Student: A tyrosine on a helix of our target, acylphosphatase, sits at the centre of this site. What suits it and its neighbours?

The target: MNESHKSKGLHLMGEPEELKSVHIVVKGKVQAVGFRYFTWQTANVYRISGWVRNRIDGSVEIAAEGEKSDIHQFVKTIKKGSPFSRISNVSIYEYSEPRNYTQFEIRNSD

The starting 63-residue minibinder: MVEIVTDKNGNQYLAYREGKNPAQLAFPLEDFIPPDEQLTPEEREAILKYYDKEFKKSWKLLQ

Predicted starting complex, target first:
């Protein structure tokens, strides 16, 4: 009982957390459909650091870093896409070391 | 509330504002609606209603 109520949040804060850092490329109808805003919003929900930008080839590129469970939820939500997007492919690469981003930012197109 | 704001050069933005404060969130409109996209009034309204809810959520989360 005690360890499953409000103190459970404190228990989670006290655990050593391994940062997971991933690089994501999303292809499809994903530019000019609110996808960068959607990614930024999703990152704020799951406390993800990193960035998002549009590529010239029409894809969206994301760098995302956070706790393992948060990264899992972030990726799951990104794969659903915004309601006006159409995702054809999602490529994910995990970095071997943390990138140590401090915030999540929308970057300008290259 | 979310609204479309046009600057003196004709550039348009989707902007969220509470009260009389400056816009708290603002993004170029073309990020949400392609400049060459022909939208019905119904489609445009649906997009604006969707982002009205989403920008409110984002602003509340950032508080």
């Amino acid at each position: 009982m005690n360890e499953s109520h409000k103190s459970k949040g404190l228990h989670l804060m006290g655990e050593p957390e391994e940062l997971k850092s991933v690089h994501i490329v999303v292809k499809g109808k994903v530019q000019a459909v609110g996808f960068r805003y959607f990614t930024w919003q999703t990152a704020n929900v799951y406390r993800i650091s990193g960035w998002v930008r549009n590529r010239i080839d029409g894809s969206v590129e994301i760098a995302a870093e956070g706790e393992k469970s948060d990264i899992h939820q972030f990726v799951k939500t990104i794969k659903k896409g915004s309601p006006f997007s159409r995702i054809s492919n999602v490529s994910i690469y995990e970095y071997s070391e943390p990138r140590n981003y401090t915030q999540f930012e929308i970057r300008n197109s290259d | 509330m979310v609204e479309i704001v046009t600057d003196k050069n004709g550039n348009q933005y989707l902007a969220y504002r509470e009260g009389k404060n400056p816009a708290q969130l603002a993004f170029p409109l073309e990020d949400f609606i392609p400049p060459d996209e022909q939208l019905t009034p119904e489609e445009r309204e649906a997009i604006l209603k969707y982002y009205d809810k989403e920008f409110k959520k984002s602003w509340k989360l950032l508080q």

Tutor: We can compare each variant with the best design so far, the reference. All structures and outcomes here are computed predictions, so real binding may differ.

Student: Take the binder replacements Asn21→Lys and Gln38→Glu, at loop positions with no lasting target contact.

Tutor: Predicted affinity is about unchanged, and neither is kept. The new side chains also miss the target, which probably explains it.

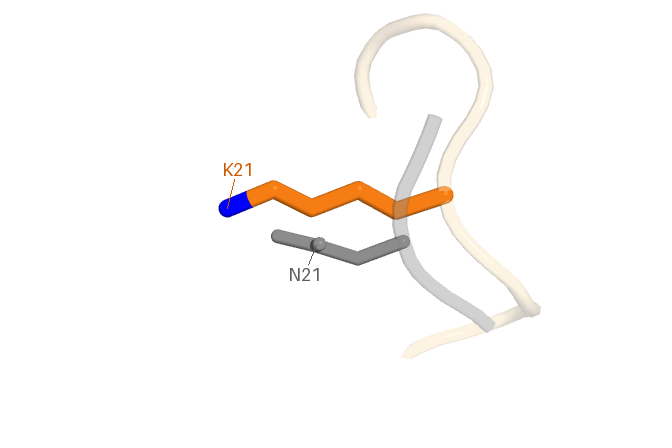
Asn21→Lys, old side chain gray and new orange; target residues, blue in other close-ups, are too distant to appear. Throughout, dashed lines are the polar contacts of just the one model drawn; the text counts only contacts that most of the models share.

Student: What about Phe32→Val and Pro34→Phe? In this loop, Phe32 rests against target Gly34 and Tyr37, and Pro34 against target Ala32.

Tutor: The pair is expected to hurt. The binder has no reliable placement, but valine may be too short to cover that tyrosine.

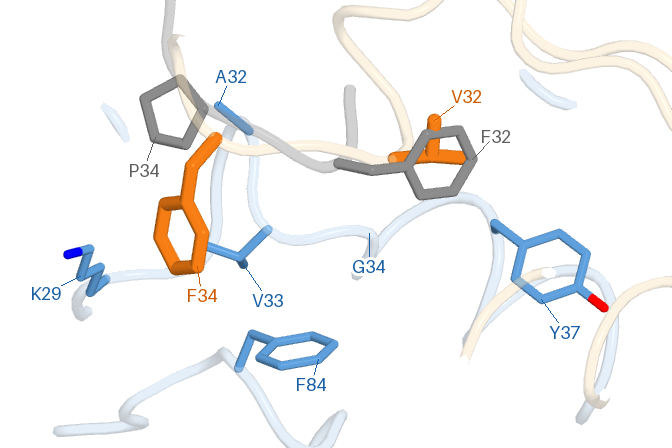
Phe32→Val and Pro34→Phe near target Ala32, Gly34 and Tyr37.

Student: And Phe27→Leu, Asp31→Tyr and Phe32→Pro? Strand residue Phe27 meets target Tyr37 and Ile106. Asp31 forms backbone hydrogen bonds with target Val33 and Gly34, and a salt bridge with target Arg36.

Tutor: Predicted affinity decreases sharply. New contacts are uncertain; proline may distort the loop while the original rings are lost.

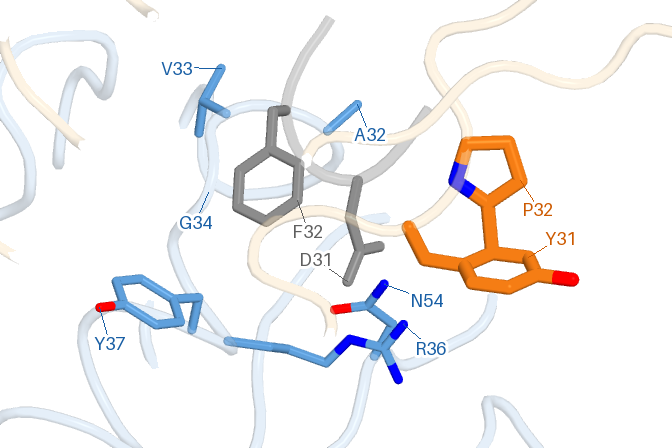
Asp31→Tyr and Phe32→Pro overlaid on the reference pose, near target Val33, Gly34 and Arg36.

Student: On the binder's helix, consider Asp52→Ala and Ser58→Glu. Asp52 has no stable target partner; Ser58 hydrogen-bonds to target Tyr37 and Gln41 and lies against target Trp40.

Tutor: This is expected to hurt. The pose is unresolved, though a longer, charged side chain may fit poorly beside those rings.

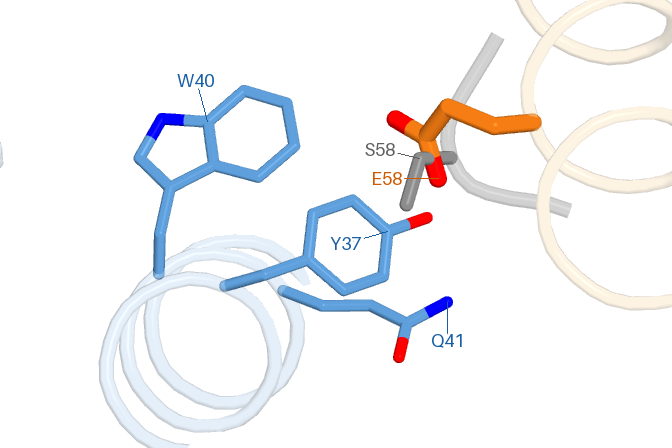
Ser58→Glu beside target Tyr37, Trp40 and Gln41.

Student: What of Phe27→Tyr, beside target Tyr37 and Ile106, with Leu62→Tyr, where leucine contacts target Trp40?

Tutor: Predicted affinity decreases, leaving no dependable pose. Perhaps these hydrophobic contacts accommodate an added hydroxyl or extra bulk poorly.

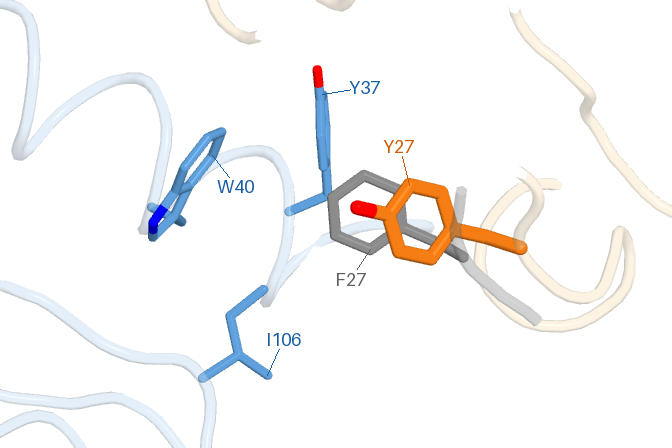
Phe27→Tyr with target Tyr37, Trp40 and Ile106.

Student: Phe32→Lys and Ser58→Tyr both replace neighbours of target Tyr37. What happens?

Tutor: Together they are expected to hurt. Without a trustworthy structure, I can only suggest that lysine sacrifices ring packing while tyrosine crowds the helix.

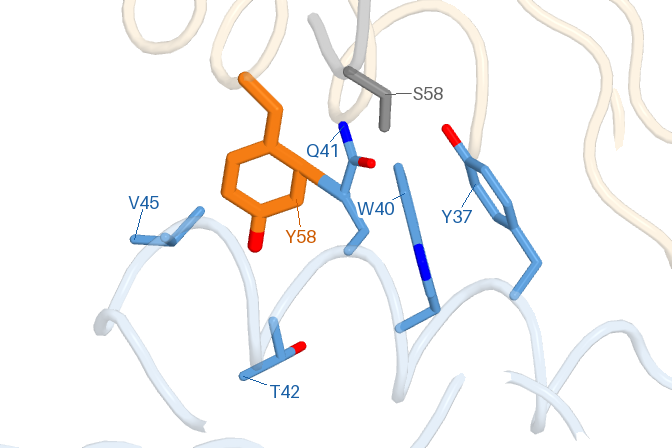
Ser58→Tyr near target Tyr37, Trp40 and Gln41.

Student: How about Ile47→Asp, Tyr50→Thr and Ser58→Met? Helix residues Ile47 and Tyr50 touch target Phe84, and Tyr50 also meets target Pro83.

Tutor: Predicted affinity decreases. The arrangement is unclear, but small polar residues probably cover that hydrophobic loop poorly, and methionine may need more room.

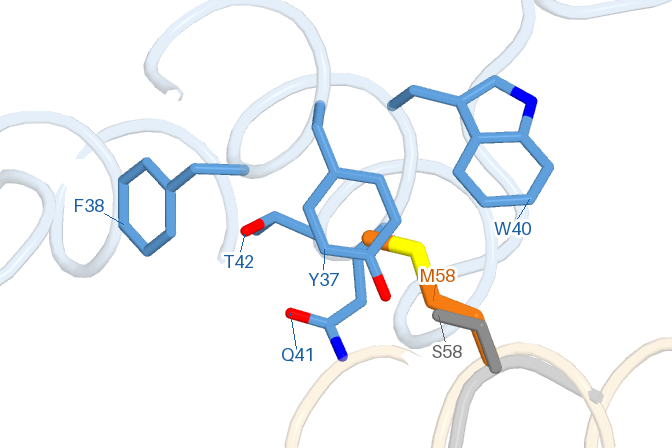
Ser58→Met overlaid on the reference pose, near target Tyr37, Trp40 and Gln41.

Student: Consider Asp31→Pro, Tyr51→Ile and Glu54→Arg. Tyr51 contacts target Tyr37 and Phe84 and hydrogen-bonds to target Val33's backbone; Glu54 hydrogen-bonds with target Tyr37 and Gln41.

Tutor: That combination is expected to hurt. No clear pose emerges. Proline lacks a backbone NH and could disturb the loop's pairing, although either helix replacement might contribute.

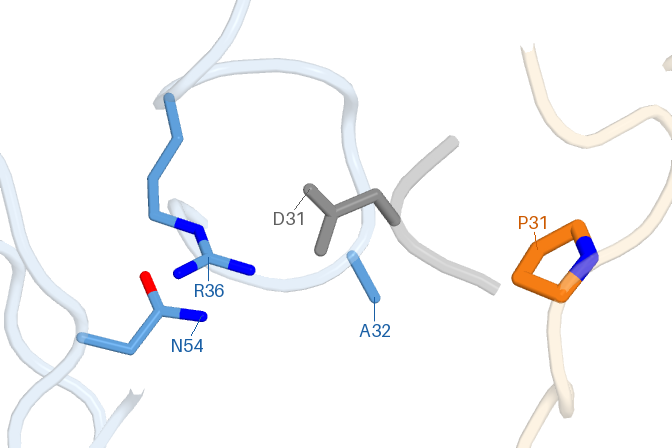
Asp31→Pro overlaid on the reference pose, beside target Ala32, Arg36 and Asn54.

Student: What about Phe27→Tyr, Asp31→Asn and Phe32→Leu, at positions facing target Arg36, Tyr37 and Ile106?

Tutor: Predicted affinity decreases greatly. Contacts cannot be assigned, but losing the salt bridge while altering both phenylalanines may add up, however conservative each replacement looks.

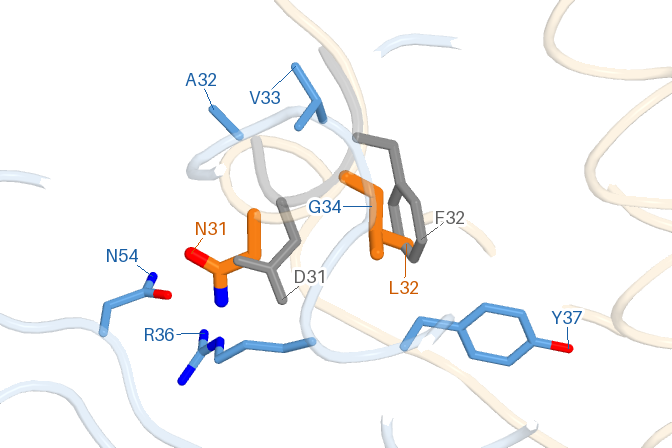
Asp31→Asn and Phe32→Leu overlaid on the reference pose, near target Gly34, Arg36 and Tyr37.

Student: And Tyr50→Ile, Phe55→Val and Ser58→Tyr? Tyr50 covers target Pro83 and Phe84, while Phe55 and Ser58 adjoin target Tyr37.

Tutor: They are expected to hurt badly, and placement is uncertain. Beta-branched residues may weaken both the helix and its packing, with tyrosine possibly adding crowding.

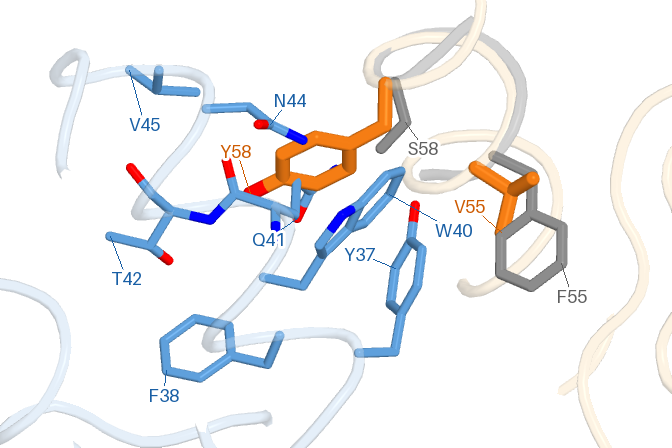
Ser58→Tyr and Phe55→Val overlaid on the reference pose, near target Tyr37, Trp40 and Gln41.

Student: Take Ile33→Tyr and Phe55→Trp. Loop residue Ile33 grazes target Ala32; Phe55 leans on target Tyr37.

Tutor: Here predicted affinity decreases. The larger rings may not fit, though no reliable structure shows that.

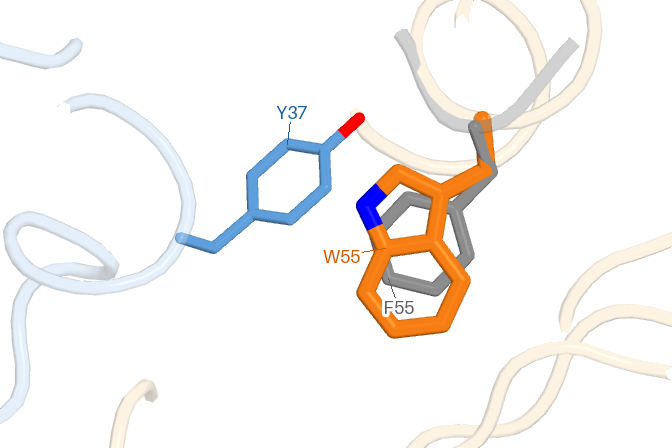
Phe55→Trp beside target Tyr37.

Student: What about Pro34→Met, Tyr51→Ile and Leu61→Thr? Pro34 meets target Ala32, Tyr51 bridges target Tyr37 and Phe84, and Leu61 brushes target Asn44 and Val45.

Tutor: This variant is expected to hurt, with its contacts unresolved. Both variants containing Tyr51→Ile fare worse, suggesting the ring matters, but neither isolates it.

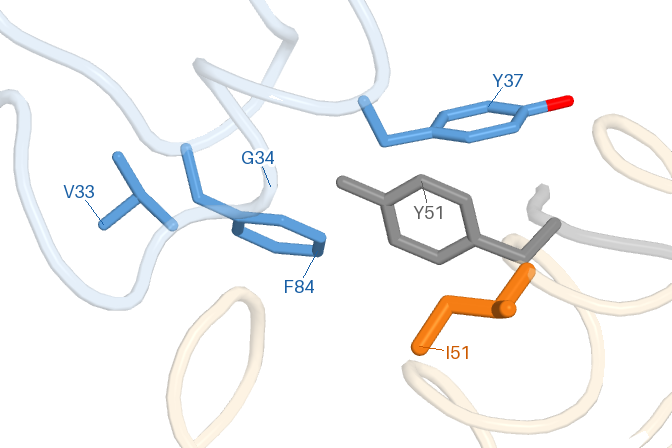
Tyr51→Ile among target Val33, Gly34, Tyr37 and Phe84.

Student: And Glu37→Phe with Leu61→Met? The binder's loop residue Glu37 just reaches target Lys29, much as Leu61 skims the target helix.

Tutor: Predicted affinity holds about level, so the starting design remains the reference. Phe37 finds no lasting partner. Met61 settles against target Asn44 and Val45, apparently adding little.

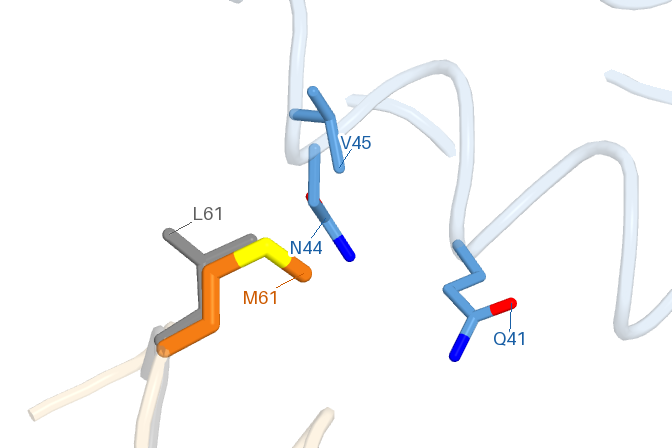
Leu61→Met near target Gln41, Asn44 and Val45.

Student: Consider Asp31→Phe, Pro34→Lys and Ser58→Ala. The old residues supply, respectively, the salt bridge to target Arg36, contact with target Ala32, and hydrogen bonds to target Tyr37 and Gln41.

Tutor: Predicted affinity increases, and this becomes the reference. Phe31 keeps the backbone hydrogen bonds and lies against target Arg36 and Ile106, while Lys34 still meets target Ala32. Ala58 only grazes target Tyr37 and Gln41, and binder Glu54 loses a hydrogen bond to that glutamine. The ring's nonpolar packing plausibly outweighs the lost polar contacts, though the three replacements share the result.

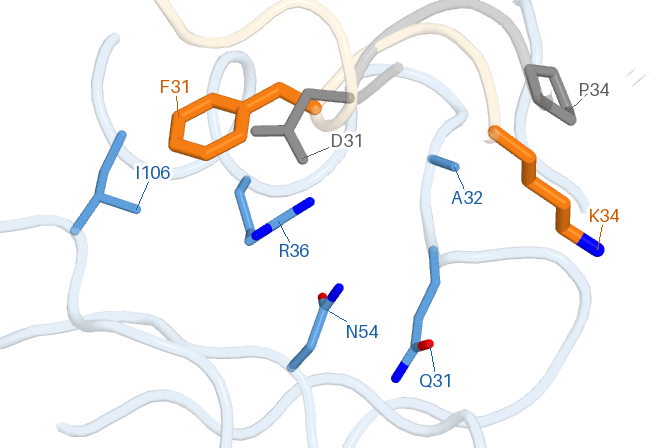
Asp31→Phe and Pro34→Lys with target Ala32, Arg36 and Ile106.

Student: From there, what about Ile47→Leu and Lys57→Ile on the helix? Ile47 touches target Phe84; Lys57 has no consistent target contact.

Tutor: They are expected to help greatly, and both enter the reference. Yet Leu47 makes no persistent contact, Ile57 only brushes target Gln41, and binder Leu61 loses its packing against target Val45. The contacts do not explain this gain.

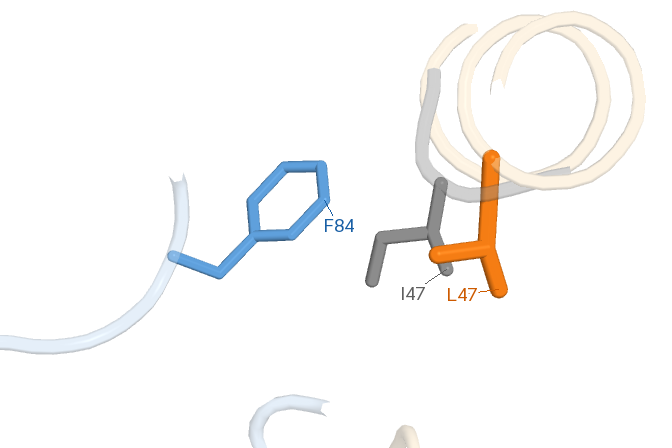
Ile47→Leu near target Phe84.

Student: What of Phe31→Asp, Tyr51→Met and Ala58→Leu? In this reference, Phe31 meets target Arg36 and Ile106, Tyr51 meets target Tyr37 and Phe84, and Ala58 sits against target Trp40.

Tutor: Predicted affinity decreases steeply, with no credible pose. Lost aromatic packing and crowding by leucine are both plausible causes.

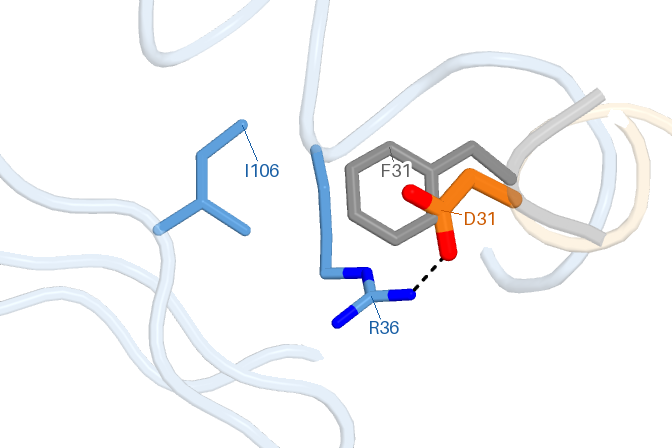
Phe31→Asp beside target Arg36 and Ile106.

Student: And Phe31→Asp with just Thr40→Ser? Binder Thr40 lies in a loop without a regular target partner.

Tutor: This is expected to hurt considerably, so the reference stands. Asp31 retains the backbone bonds and restores the salt bridge, binder Glu54 gains a hydrogen bond to target Tyr37, and Ser40 stays unengaged. Losing the ring is therefore the likelier cause: packing across target Arg36 and Ile106 seems worth more than charge pairing.

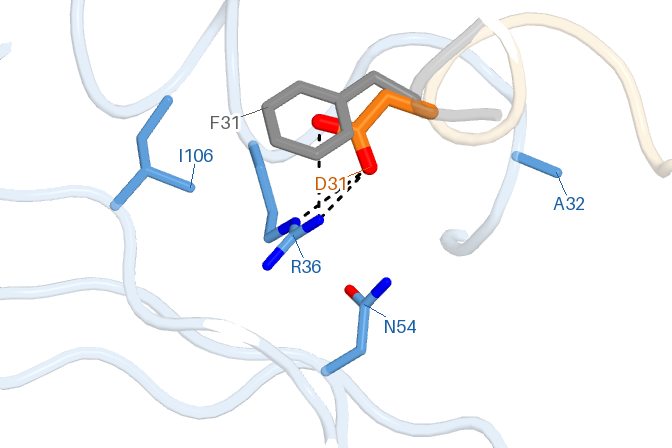
Phe31→Asp with target Ala32, Arg36, Asn54 and Ile106.

Student: Which design comes out best overall?

Tutor: The one carrying Asp31→Phe, Pro34→Lys, Ile47→Leu, Lys57→Ile and Ser58→Ala. Its predicted affinity is far above the start's, and its interface is modelled with confidence.

Its sequence: MVEIVTDKNGNQYLAYREGKNPAQLAFPLEFFIKPDEQLTPEEREALLKYYDKEFKIAWKLLQ

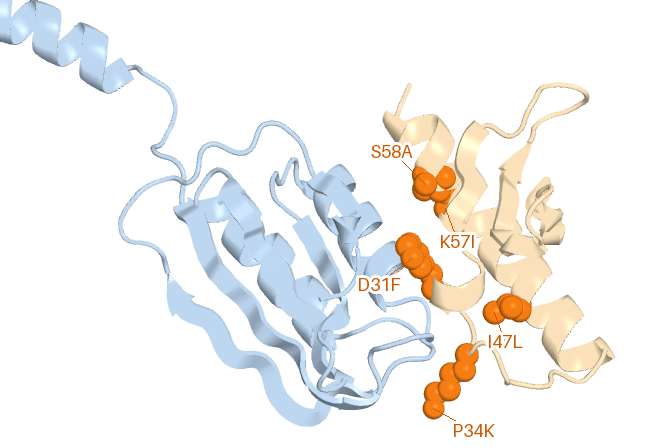
The final complex, target pale blue and binder pale orange, with side chains that differ from the start as orange spheres.

Student: So what does this target want from a binder?

Tutor: The predictions favor aromatic packing around target Tyr37, supplied by binder Phe27, Phe32, Tyr51 and Phe55, with Glu54 alongside. At binder position 31, they favor a backbone paired with target Val33 and Gly34, and a phenylalanine ring reaching target Arg36 and Ile106. Binder Tyr50 and Tyr51 cover the hydrophobic loop around target Phe84, while small Ala58 and aliphatic Leu62 meet target Trp40. Binder Leu47 and Ile57 are favored together, for unclear reasons.

They disfavor trading the central rings for smaller or charged side chains, enlarging those rings, or putting bulk at binder position 58. Since the replacements come in groups, each of these preferences remains an inference.